# Design review: a nanobody against a Microvirga DUF695 domain-containing protein

Target sequence: MNWLSRIIGKQPASGGNYILPQQALFIRLDSHSLPAAIYEEYTLSGLESQLEVALGALGEIDGHARGAEDTIIYLYGRDAEAMYRAVERILKTHPLAQDASVTIRKGPPGTARYEIYTLN

Starting nanobody, with both chains numbered sequentially: EVQLVESGGGVVQPGGSLRLSCAASGFTIGDYEMYWYRQAAGIERELIASIRRGGKTYYVDSVKGRFTISRDNSENTMYLQMNSLRAEDTGLYYCATELVRPLYIEDVWGQGTLVTVSS

Predicted structure:
């Protein structure tokens, strides 16, 4: 009764019985200023596949948003620090994640603490 | 410029229904997780519902089954359908989002719309 008991009895983000993960990991990629060869050789979908494998049951990727100069990948789970630890090596070594930044949200939006790290 | 504007609040009897709207400008509502909060007198704002980019929804236990969050991307508007309203649902209702910026998170809040449930 260890894993289920923790999940059922310890979901107190705003004082009720919540069943959804409320932590998030936002990965901001430079989609504009890296050498052109990197964008020609590596794809966002390839990076996301590696992230999904590394993430496993810790969370899920909820897609990405493309902007003019950046792309943001959205990950959600119960433990954003654990999600970051799981994907950290990929982000620090993948050519598309040069100069990427990571935002860790350790709770629900609006009342959560955010930690922002620039990789590299 | 980024803005959220709530509407649809009012006075309703217990058991009644209301539909709140949250109109967004300056950003595309479908690109972000969107939230509804409420604030009753004398307590802090609480998150009551959210909708993710992919459409997954979240509700606190006290509103689950009675409230439905949705959005219409063609109108850049989010909604909260509130059914089976109770006196404890009385409060100021806000919509909100988080915009991810290079070095910070920009929290965007509406000014709120008042819901009063009274017999």
């Amino acid at each position: 009764m260890n894993w289920l008991s923790r999940i059922i009895g310890k979901q107190p983000a705003s004082g009720g019985n919540y069943i959804l993960p409320q932590q998030a990991l936002f990965i901001r990629l430079d989609s504009h200023s890296l050498p052109a060869a990197i964008y020609e050789e590596y794809t966002l979908s390839g990076l996301e596949s590696q992230l999904e494998v590394a993430l496993g049951a810790l969370g899920e990727i909820d897609g990405h948003a493309r902007g003019a100069e950046d792309t943001i990948i959205y990950l959600y789970g119960r433990d954003a620090e654990a999600m970051y630890r799981a994907v950290e090596r990929i982000l620090k070594t993948h050519p598309l994640a040069q100069d990427a930044s990571v935002t860790i949200r350790k709770g629900p939006p609006g009342t959560a603490r955010y930690e922002i790290y620039t990789l590299n | 410029e980024v803005q959220l504007v709530e509407s649809g609040g009012g006075v309703v009897q217990p058991g009644g229904s209301l539909r709140l709207s949250c109109a967004a400008s300056g950003f595309t509502i479908g690109d972000y997780e969107m939230y509804w909060y409420r604030q009753a007198a004398g307590i802090e704002r609480e998150l009551i519902a959210s909708i993710r980019r992919g459409g997954k929804t979240y509700y606190v236990d006290s509103v689950k089954g009675r409230f439905t969050i949705s959005r219409d991307n063609s109108e850049n508007t989010m909604y909260l359908q509130m059914n089976s309203l109770r006196a404890e649902d009385t409060g100021l209702y806000y919509c909100a989002t988080e915009l991810v910026r290079p070095l910070y998170i920009e929290d965007v809040w509406g000014q709120g719309t008042l819901v009063t449930v009274s017999s």

None of these binders was made or tested; all structures and outcomes are predictions.

## 1. Arg52Lys + Tyr59Trp

In the binder's CDR2, Arg52 formed a salt bridge with target Glu60, hydrogen-bonded to the Pro21 backbone and lay against Asp62 and Tyr76. Binder Tyr59 grazed target Tyr18.

The changes left the predicted hold about as it was, and the starting design remained the baseline. In a shifted pose, Lys52 kept only the Asp62 and Tyr76 contacts, while Trp59 met target Asn17. New packing here and elsewhere may have offset the lost polar bonds.

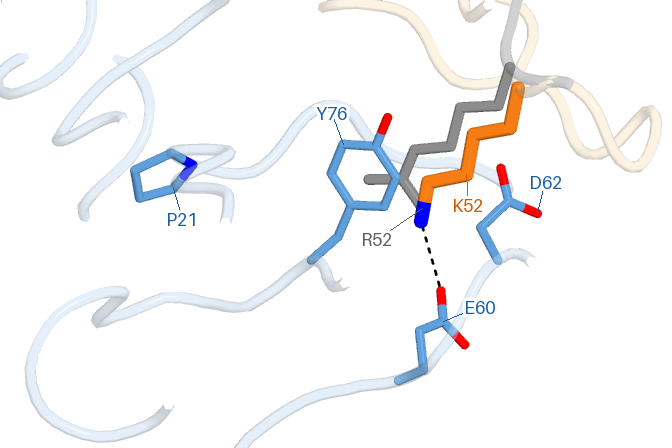
Arg52Lys, with the old side chain gray, the new one orange, and target Pro21, Glu60, Asp62 and Tyr76 blue. Here and below, any dashes link polar atoms that lie close in one sampled model; the text goes by what most predictions agree on, which may be fewer bonds.

## 2. Arg52Tyr + Gly54Ser

This design replaced the same salt-bridging arginine along with Gly54, which brushed target Asp62.

Scoring suggested essentially unchanged binding. Tyr52 kept only the packing against target Asp62 and Tyr76. Ser54 hydrogen-bonded to Asp62 while binder Arg53 lost its bond to that residue's backbone, possibly an even trade.

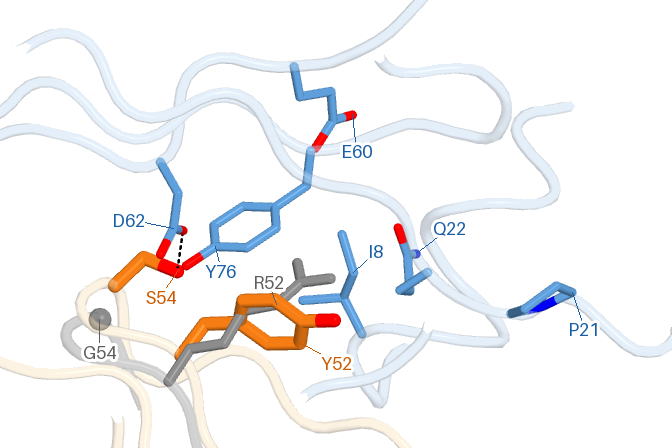
Arg52Tyr + Gly54Ser beside target Pro21, Glu60, Asp62 and Tyr76.

## 3. Ile105Val

Ile105, in CDR3, rested against target Phe26, Thr103 and Tyr114.

The modelled interaction was largely unaffected. The pose moved and the shorter valine reached only Tyr114, suggesting that the other two contacts added little.

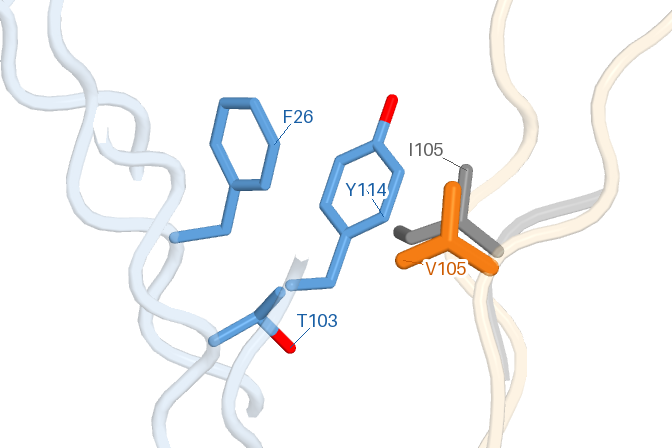
Ile105Val with target Phe26, Thr103 and Tyr114.

## 4. Tyr58Phe + Arg101Lys

Tyr58 in CDR2 lay against target Tyr18 and Leu20, and Arg101 in CDR3 skimmed target Arg28.

The variant showed no real change in predicted affinity. The binder repositioned, bringing Phe58 to target Gln22, while Lys101 stayed marginal. The ring apparently exchanged one loop contact for another.

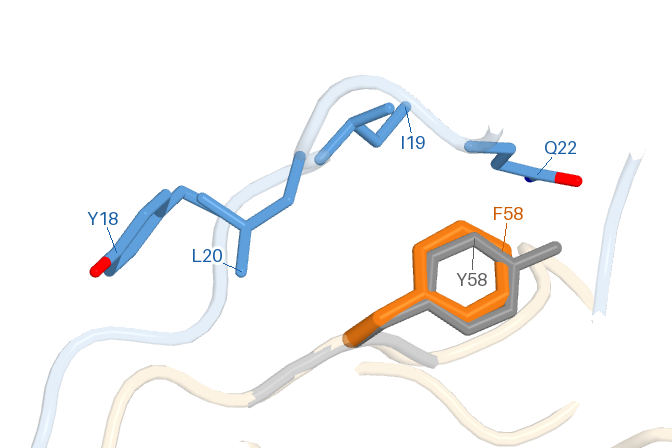
Tyr58Phe near target Tyr18, Leu20 and Gln22, with the old binder overlaid on the new pose.

## 5. Arg52Leu

Binder Arg52, with its polar bonds to target Glu60 and Pro21, was changed alone.

The binding prediction was a gain, and this design became the baseline. Leu52 gave up both bonds but still lay against target Asp62 and Tyr76, and in the adjusted pose binder Arg53 added packing against Asp62. Since lysine and tyrosine had brought no gain, the site probably preferred a compact, nonpolar side chain with no polar group to strip of water.

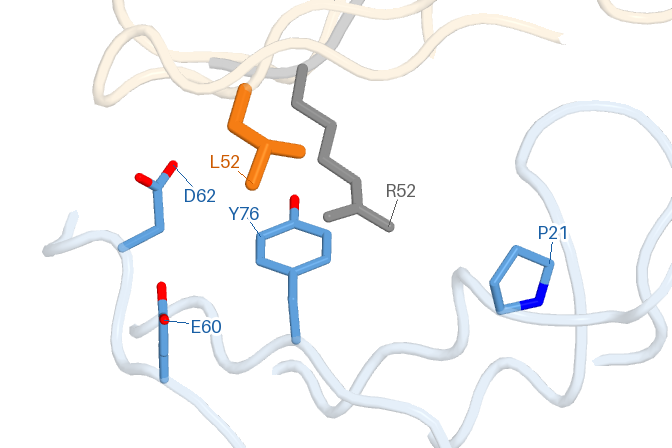
Arg52Leu among target Pro21, Glu60, Asp62 and Tyr76.

## 6. Pro102Thr

Pro102 in CDR3 leaned on target Arg28.

With threonine, the modelled complex appeared less stable than the baseline. Thr102 kept the contact and added a hydrogen bond to Arg28, but binder Ile105 lost target Phe26. Proline's rigidity may have mattered more than the extra bond.

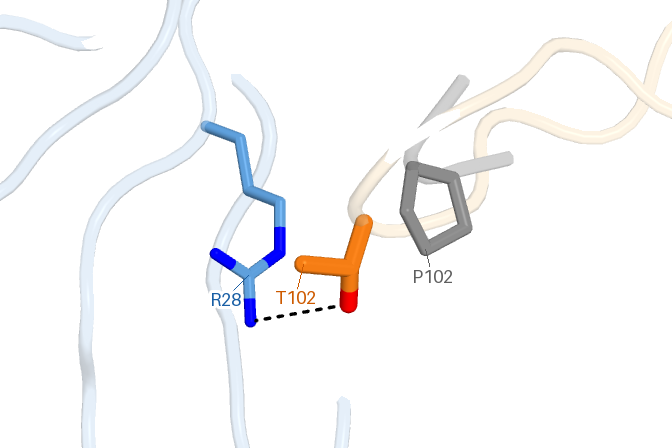
Pro102Thr beside target Arg28.

## 7. Asp107Glu

Asp107 in CDR3 had no consistent contact with the target.

Lengthening it loosened the predicted hold. Glu107 only grazed target Gly110, and the contacts did not explain the loss.

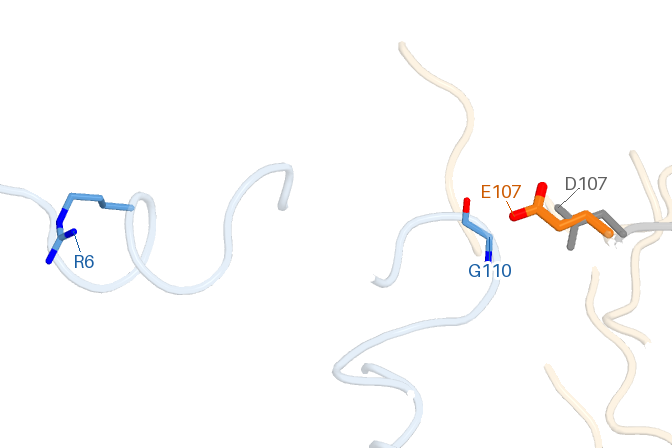
Asp107Glu with target Arg6 and Gly110.

## 8. Gly30Ser

Gly30 in CDR1 had no steady partner on the target.

Scoring suggested much the same binding. Serine found no partner either, although the pose moved and binder Ile105 parted from target Phe26.

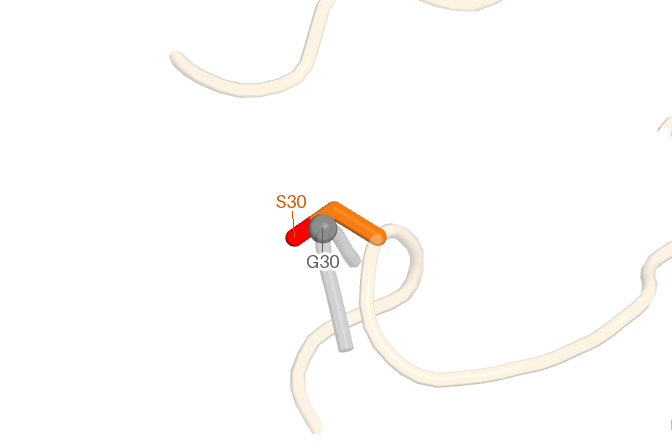
Gly30Ser, with no target residue near enough to draw.

## 9. Glu98Asp

Glu98 in CDR3 formed a salt bridge with target Arg105, lay against Pro109 and Tyr114, and hydrogen-bonded to Tyr114 and the Gly110 backbone.

The computed interaction suffered. Asp98 retained only the Tyr114 hydrogen bond, and binder Arg53 and Ile105 each lost some packing as the pose shifted. Aspartate carried the same charge but, one carbon shorter, probably lacked the reach.

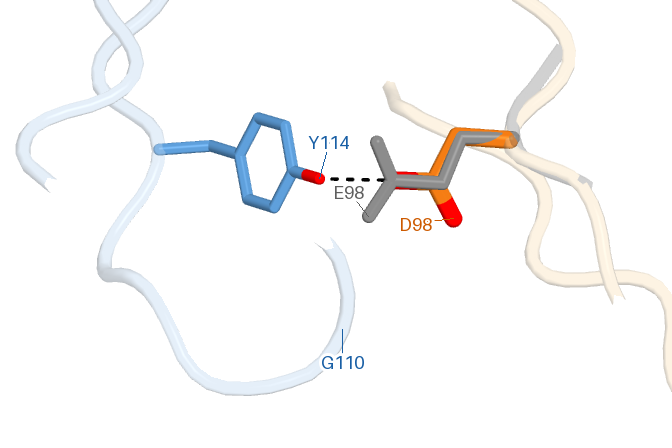
Glu98Asp near target Gly110 and Tyr114, with the old binder overlaid on the new pose.

## 10. Ile105Val + Asp107Glu

Binder Ile105 touched target Phe26, Thr103 and Tyr114, whereas binder Asp107 had no steady partner.

The pair brought a loss in predicted affinity. Val105 kept only Tyr114, and Glu107 brushed target Gly110 and Tyr114. The earlier single changes pointed to Asp107Glu as the likelier cause.

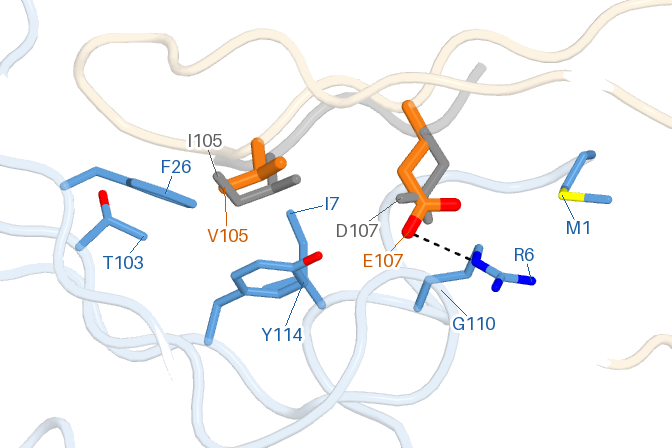
Ile105Val + Asp107Glu with target Phe26, Thr103, Gly110 and Tyr114.

## 11. Val100Trp + Pro102Tyr

In CDR3, Val100 sat on target Phe26 and Ile72, and Pro102 on target Arg28.

The binding prediction was a large loss. Trp100 contacted target Phe26, Tyr74 and Arg28, while Tyr102 reached target Arg28, Asp99 and Ser101. However, the pose shifted, costing binder Arg53 contacts with target Asp62 and binder Ile105 its contact with Phe26. The two bulky rings may have displaced the binder, though neither was tried alone.

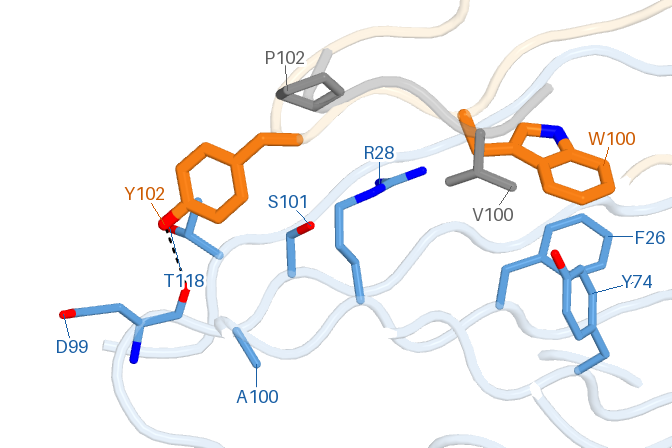
Val100Trp + Pro102Tyr among target Phe26, Arg28, Tyr74, Asp99 and Ser101.

## 12. Glu33Ala + Ser50Phe

Glu33 in CDR1 formed a salt bridge with target Arg105, hydrogen-bonded to Tyr76 and lay against Tyr76 and Pro109. Ser50 in CDR2 made no steady contact.

Carrying both changes, the modelled complex appeared more stable, and they joined Arg52Leu in the baseline. Ala33 kept only the Tyr76 packing, while Phe50 covered target Leu20, Pro21 and Gln22. In the new pose, binder Tyr58 hydrogen-bonded to target Glu60, and binder Glu98 settled against target Phe26 and Arg105. Burying the largely nonpolar loop plausibly helped, but this design did not separate the two changes.

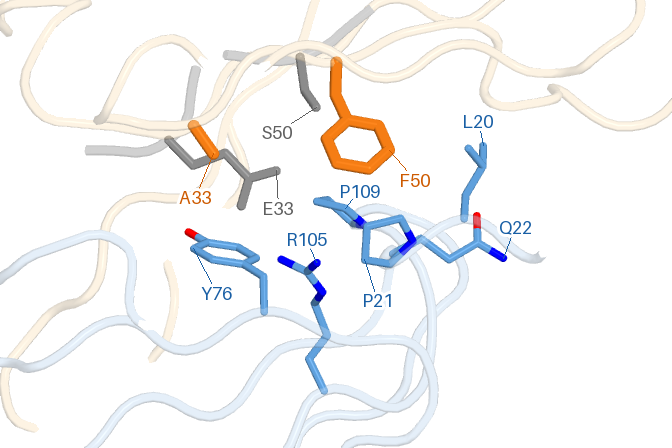
Glu33Ala + Ser50Phe with target Leu20, Pro21, Gln22, Tyr76 and Arg105.

## 13. Tyr58Phe

Binder Tyr58 now rested on target Pro21 and hydrogen-bonded to Glu60.

Removing its hydroxyl left the predicted hold about the same. Phe58 kept Pro21 and lost the hydrogen bond, which therefore seemed dispensable.

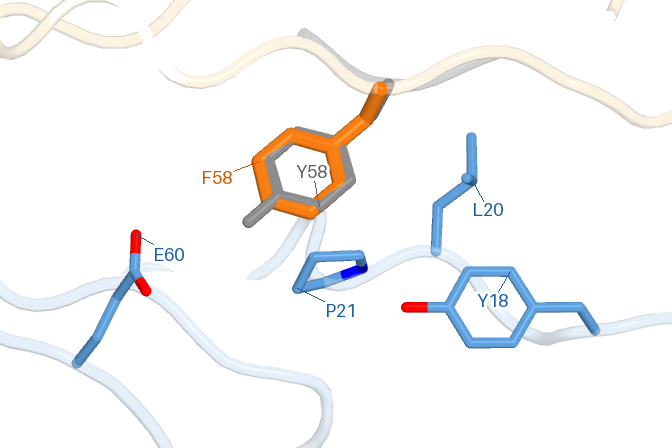
Tyr58Phe near target Tyr18, Leu20, Pro21 and Glu60.

## 14. Leu52Arg

Binder Leu52, lying against target Asp62 and Tyr76, was returned to arginine.

Scoring suggested far poorer binding. Arg52 kept both contacts and restored the salt bridge with target Glu60, but binder Ala33 lost target Tyr76 and binder Val100 lost target Tyr74. The long, charged side chain probably disturbed packing worth more than its salt bridge.

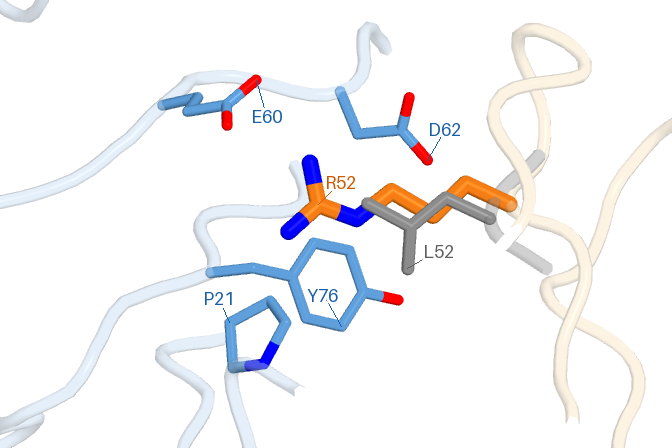
Leu52Arg among target Pro21, Glu60, Asp62 and Tyr76.

## 15. Asp107Glu

In this baseline, binder Asp107 touched and hydrogen-bonded to target Tyr114.

The computed interaction benefited, and the change entered the baseline. Glu107 kept those contacts, reached target Pro109 and hydrogen-bonded to the Gly110 backbone, while binder Glu98 gained packing against Tyr114. The same change had hurt in design 7; the pose adopted in design 12 had probably brought this target loop within reach.

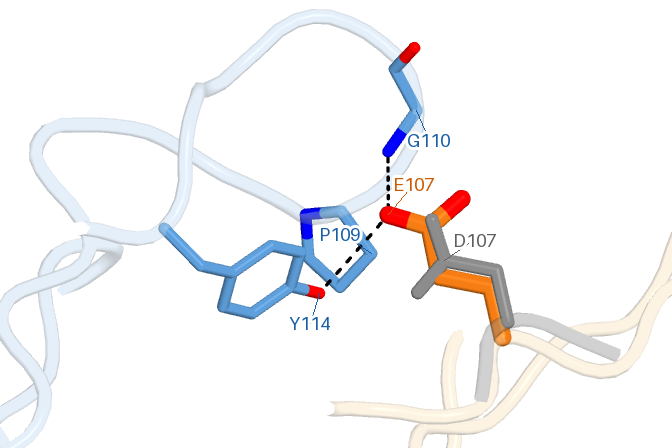
Asp107Glu beside target Pro109, Gly110 and Tyr114.

## 16. Ile105Val

Binder Ile105 still spanned target Phe26, Thr103 and Tyr114.

The variant showed no clear change in predicted affinity, and isoleucine stayed. As in design 3, valine touched only Tyr114, which apparently sufficed.

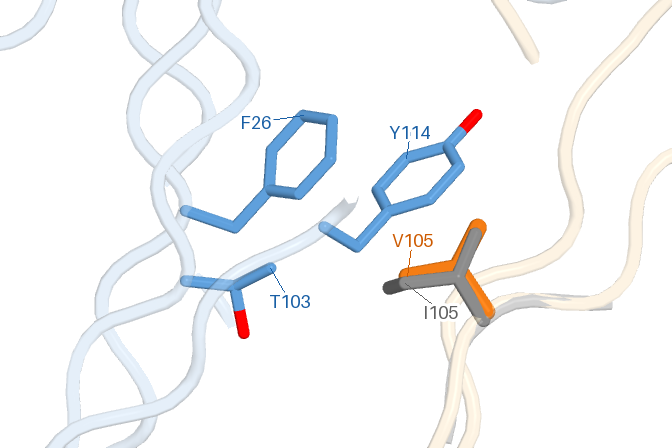
Ile105Val with target Phe26, Thr103 and Tyr114.

## 17. Tyr58Arg + Ile105Trp

Binder Tyr58 contacted target Pro21 and Glu60, while Ile105 sat on target Phe26, Thr103 and Tyr114.

The binding prediction was a large loss. Arg58 traded Pro21 for target Leu20 and formed a salt bridge with Glu60. Trp105 added target Ile116, but binder Glu107 lost its packing against Tyr114. Crowding by tryptophan or the cost of burying arginine could have been responsible; the contacts did not settle it.

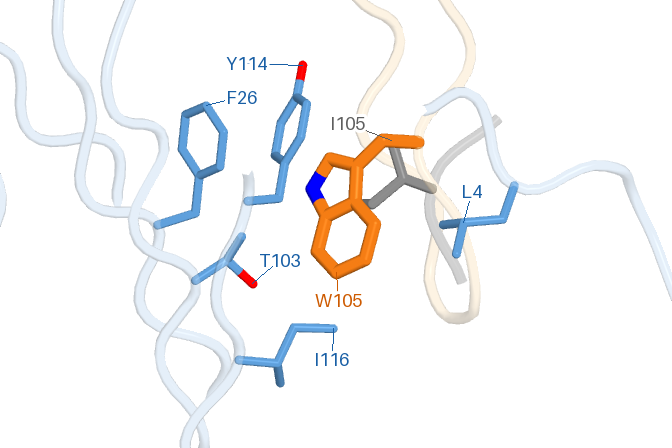
Ile105Trp among target Phe26, Thr103, Tyr114 and Ile116.

## 18. Phe50Ser + Gly54Ser

Binder Phe50 covered target Leu20 and Pro21, and the Gly54 backbone hydrogen-bonded to target Asp62.

With both serines, the modelled complex appeared less stable than the baseline. Ser50 scarcely reached Leu20, while Ser54 added a bond to Asp62. Losing the aromatic cover was the likelier cause, though neither change was isolated.

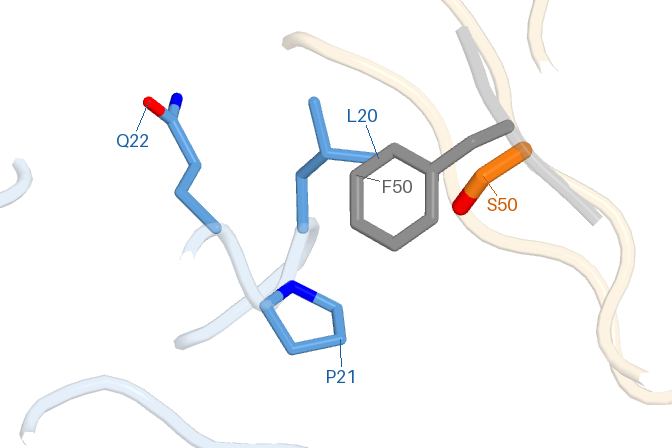
Phe50Ser beside target Leu20, Pro21 and Gln22.

## 19. Gly54His

Binder Gly54 met target Asp62 through a backbone hydrogen bond.

Histidine left the predicted hold about as it was, and the baseline stood. His54 kept that bond and leaned on Asp62, perhaps offsetting the loss of the salt bridge between binder Lys56 and target Glu60.

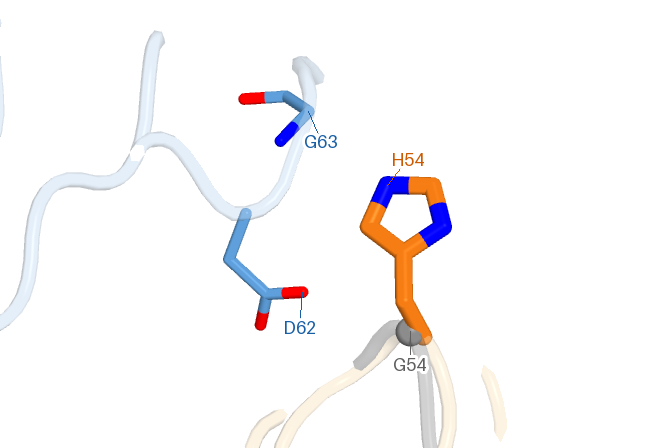
Gly54His near target Asp62 and Gly63.

## The final design and what the target wants

The best design was design 15, carrying Glu33Ala + Ser50Phe + Arg52Leu + Asp107Glu. Its predicted binding was far better than that of the start, and its interface was modelled with confidence.

Final sequence: EVQLVESGGGVVQPGGSLRLSCAASGFTIGDYAMYWYRQAAGIERELIAFILRGGKTYYVDSVKGRFTISRDNSENTMYLQMNSLRAEDTGLYYCATELVRPLYIEEVWGQGTLVTVSS

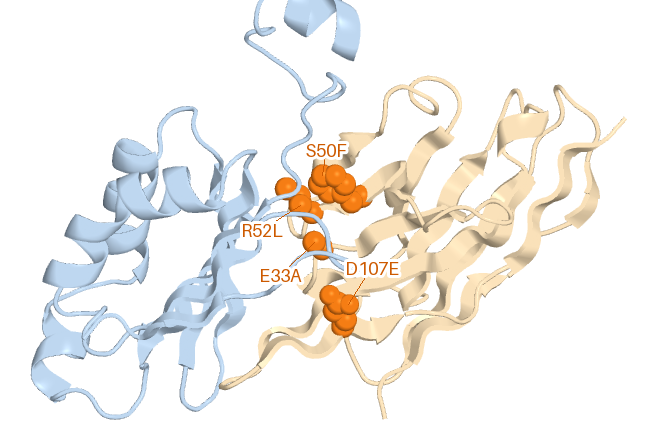
The final complex, with the target pale blue, the binder pale orange and the side chains changed from the start as orange spheres.

In CDR2, the predictions favored nonpolar packing: a compact leucine at 52 against target Asp62 and Tyr76, and an aromatic ring at 50 over target Leu20 and Pro21, introduced together with alanine at 33 in CDR1. In CDR3, they favored long acidic side chains: glutamate at 98 for target Arg105 and Tyr114, and at 107 for target Pro109, Gly110 and Tyr114, the latter only once Ala33 and Phe50 were present. Binder Tyr35, Tyr37 and Arg53 supplied further hydrogen bonds but were never varied.

The models tolerated valine at binder position 105, phenylalanine at 58 and histidine at 54. They disfavored restoring Arg52, shortening Glu98, replacing Pro102 with threonine, and the bulky pairs Val100Trp + Pro102Tyr and Tyr58Arg + Ile105Trp. An added salt bridge or hydrogen bond was a poor guide to predicted binding when existing packing was lost along with it.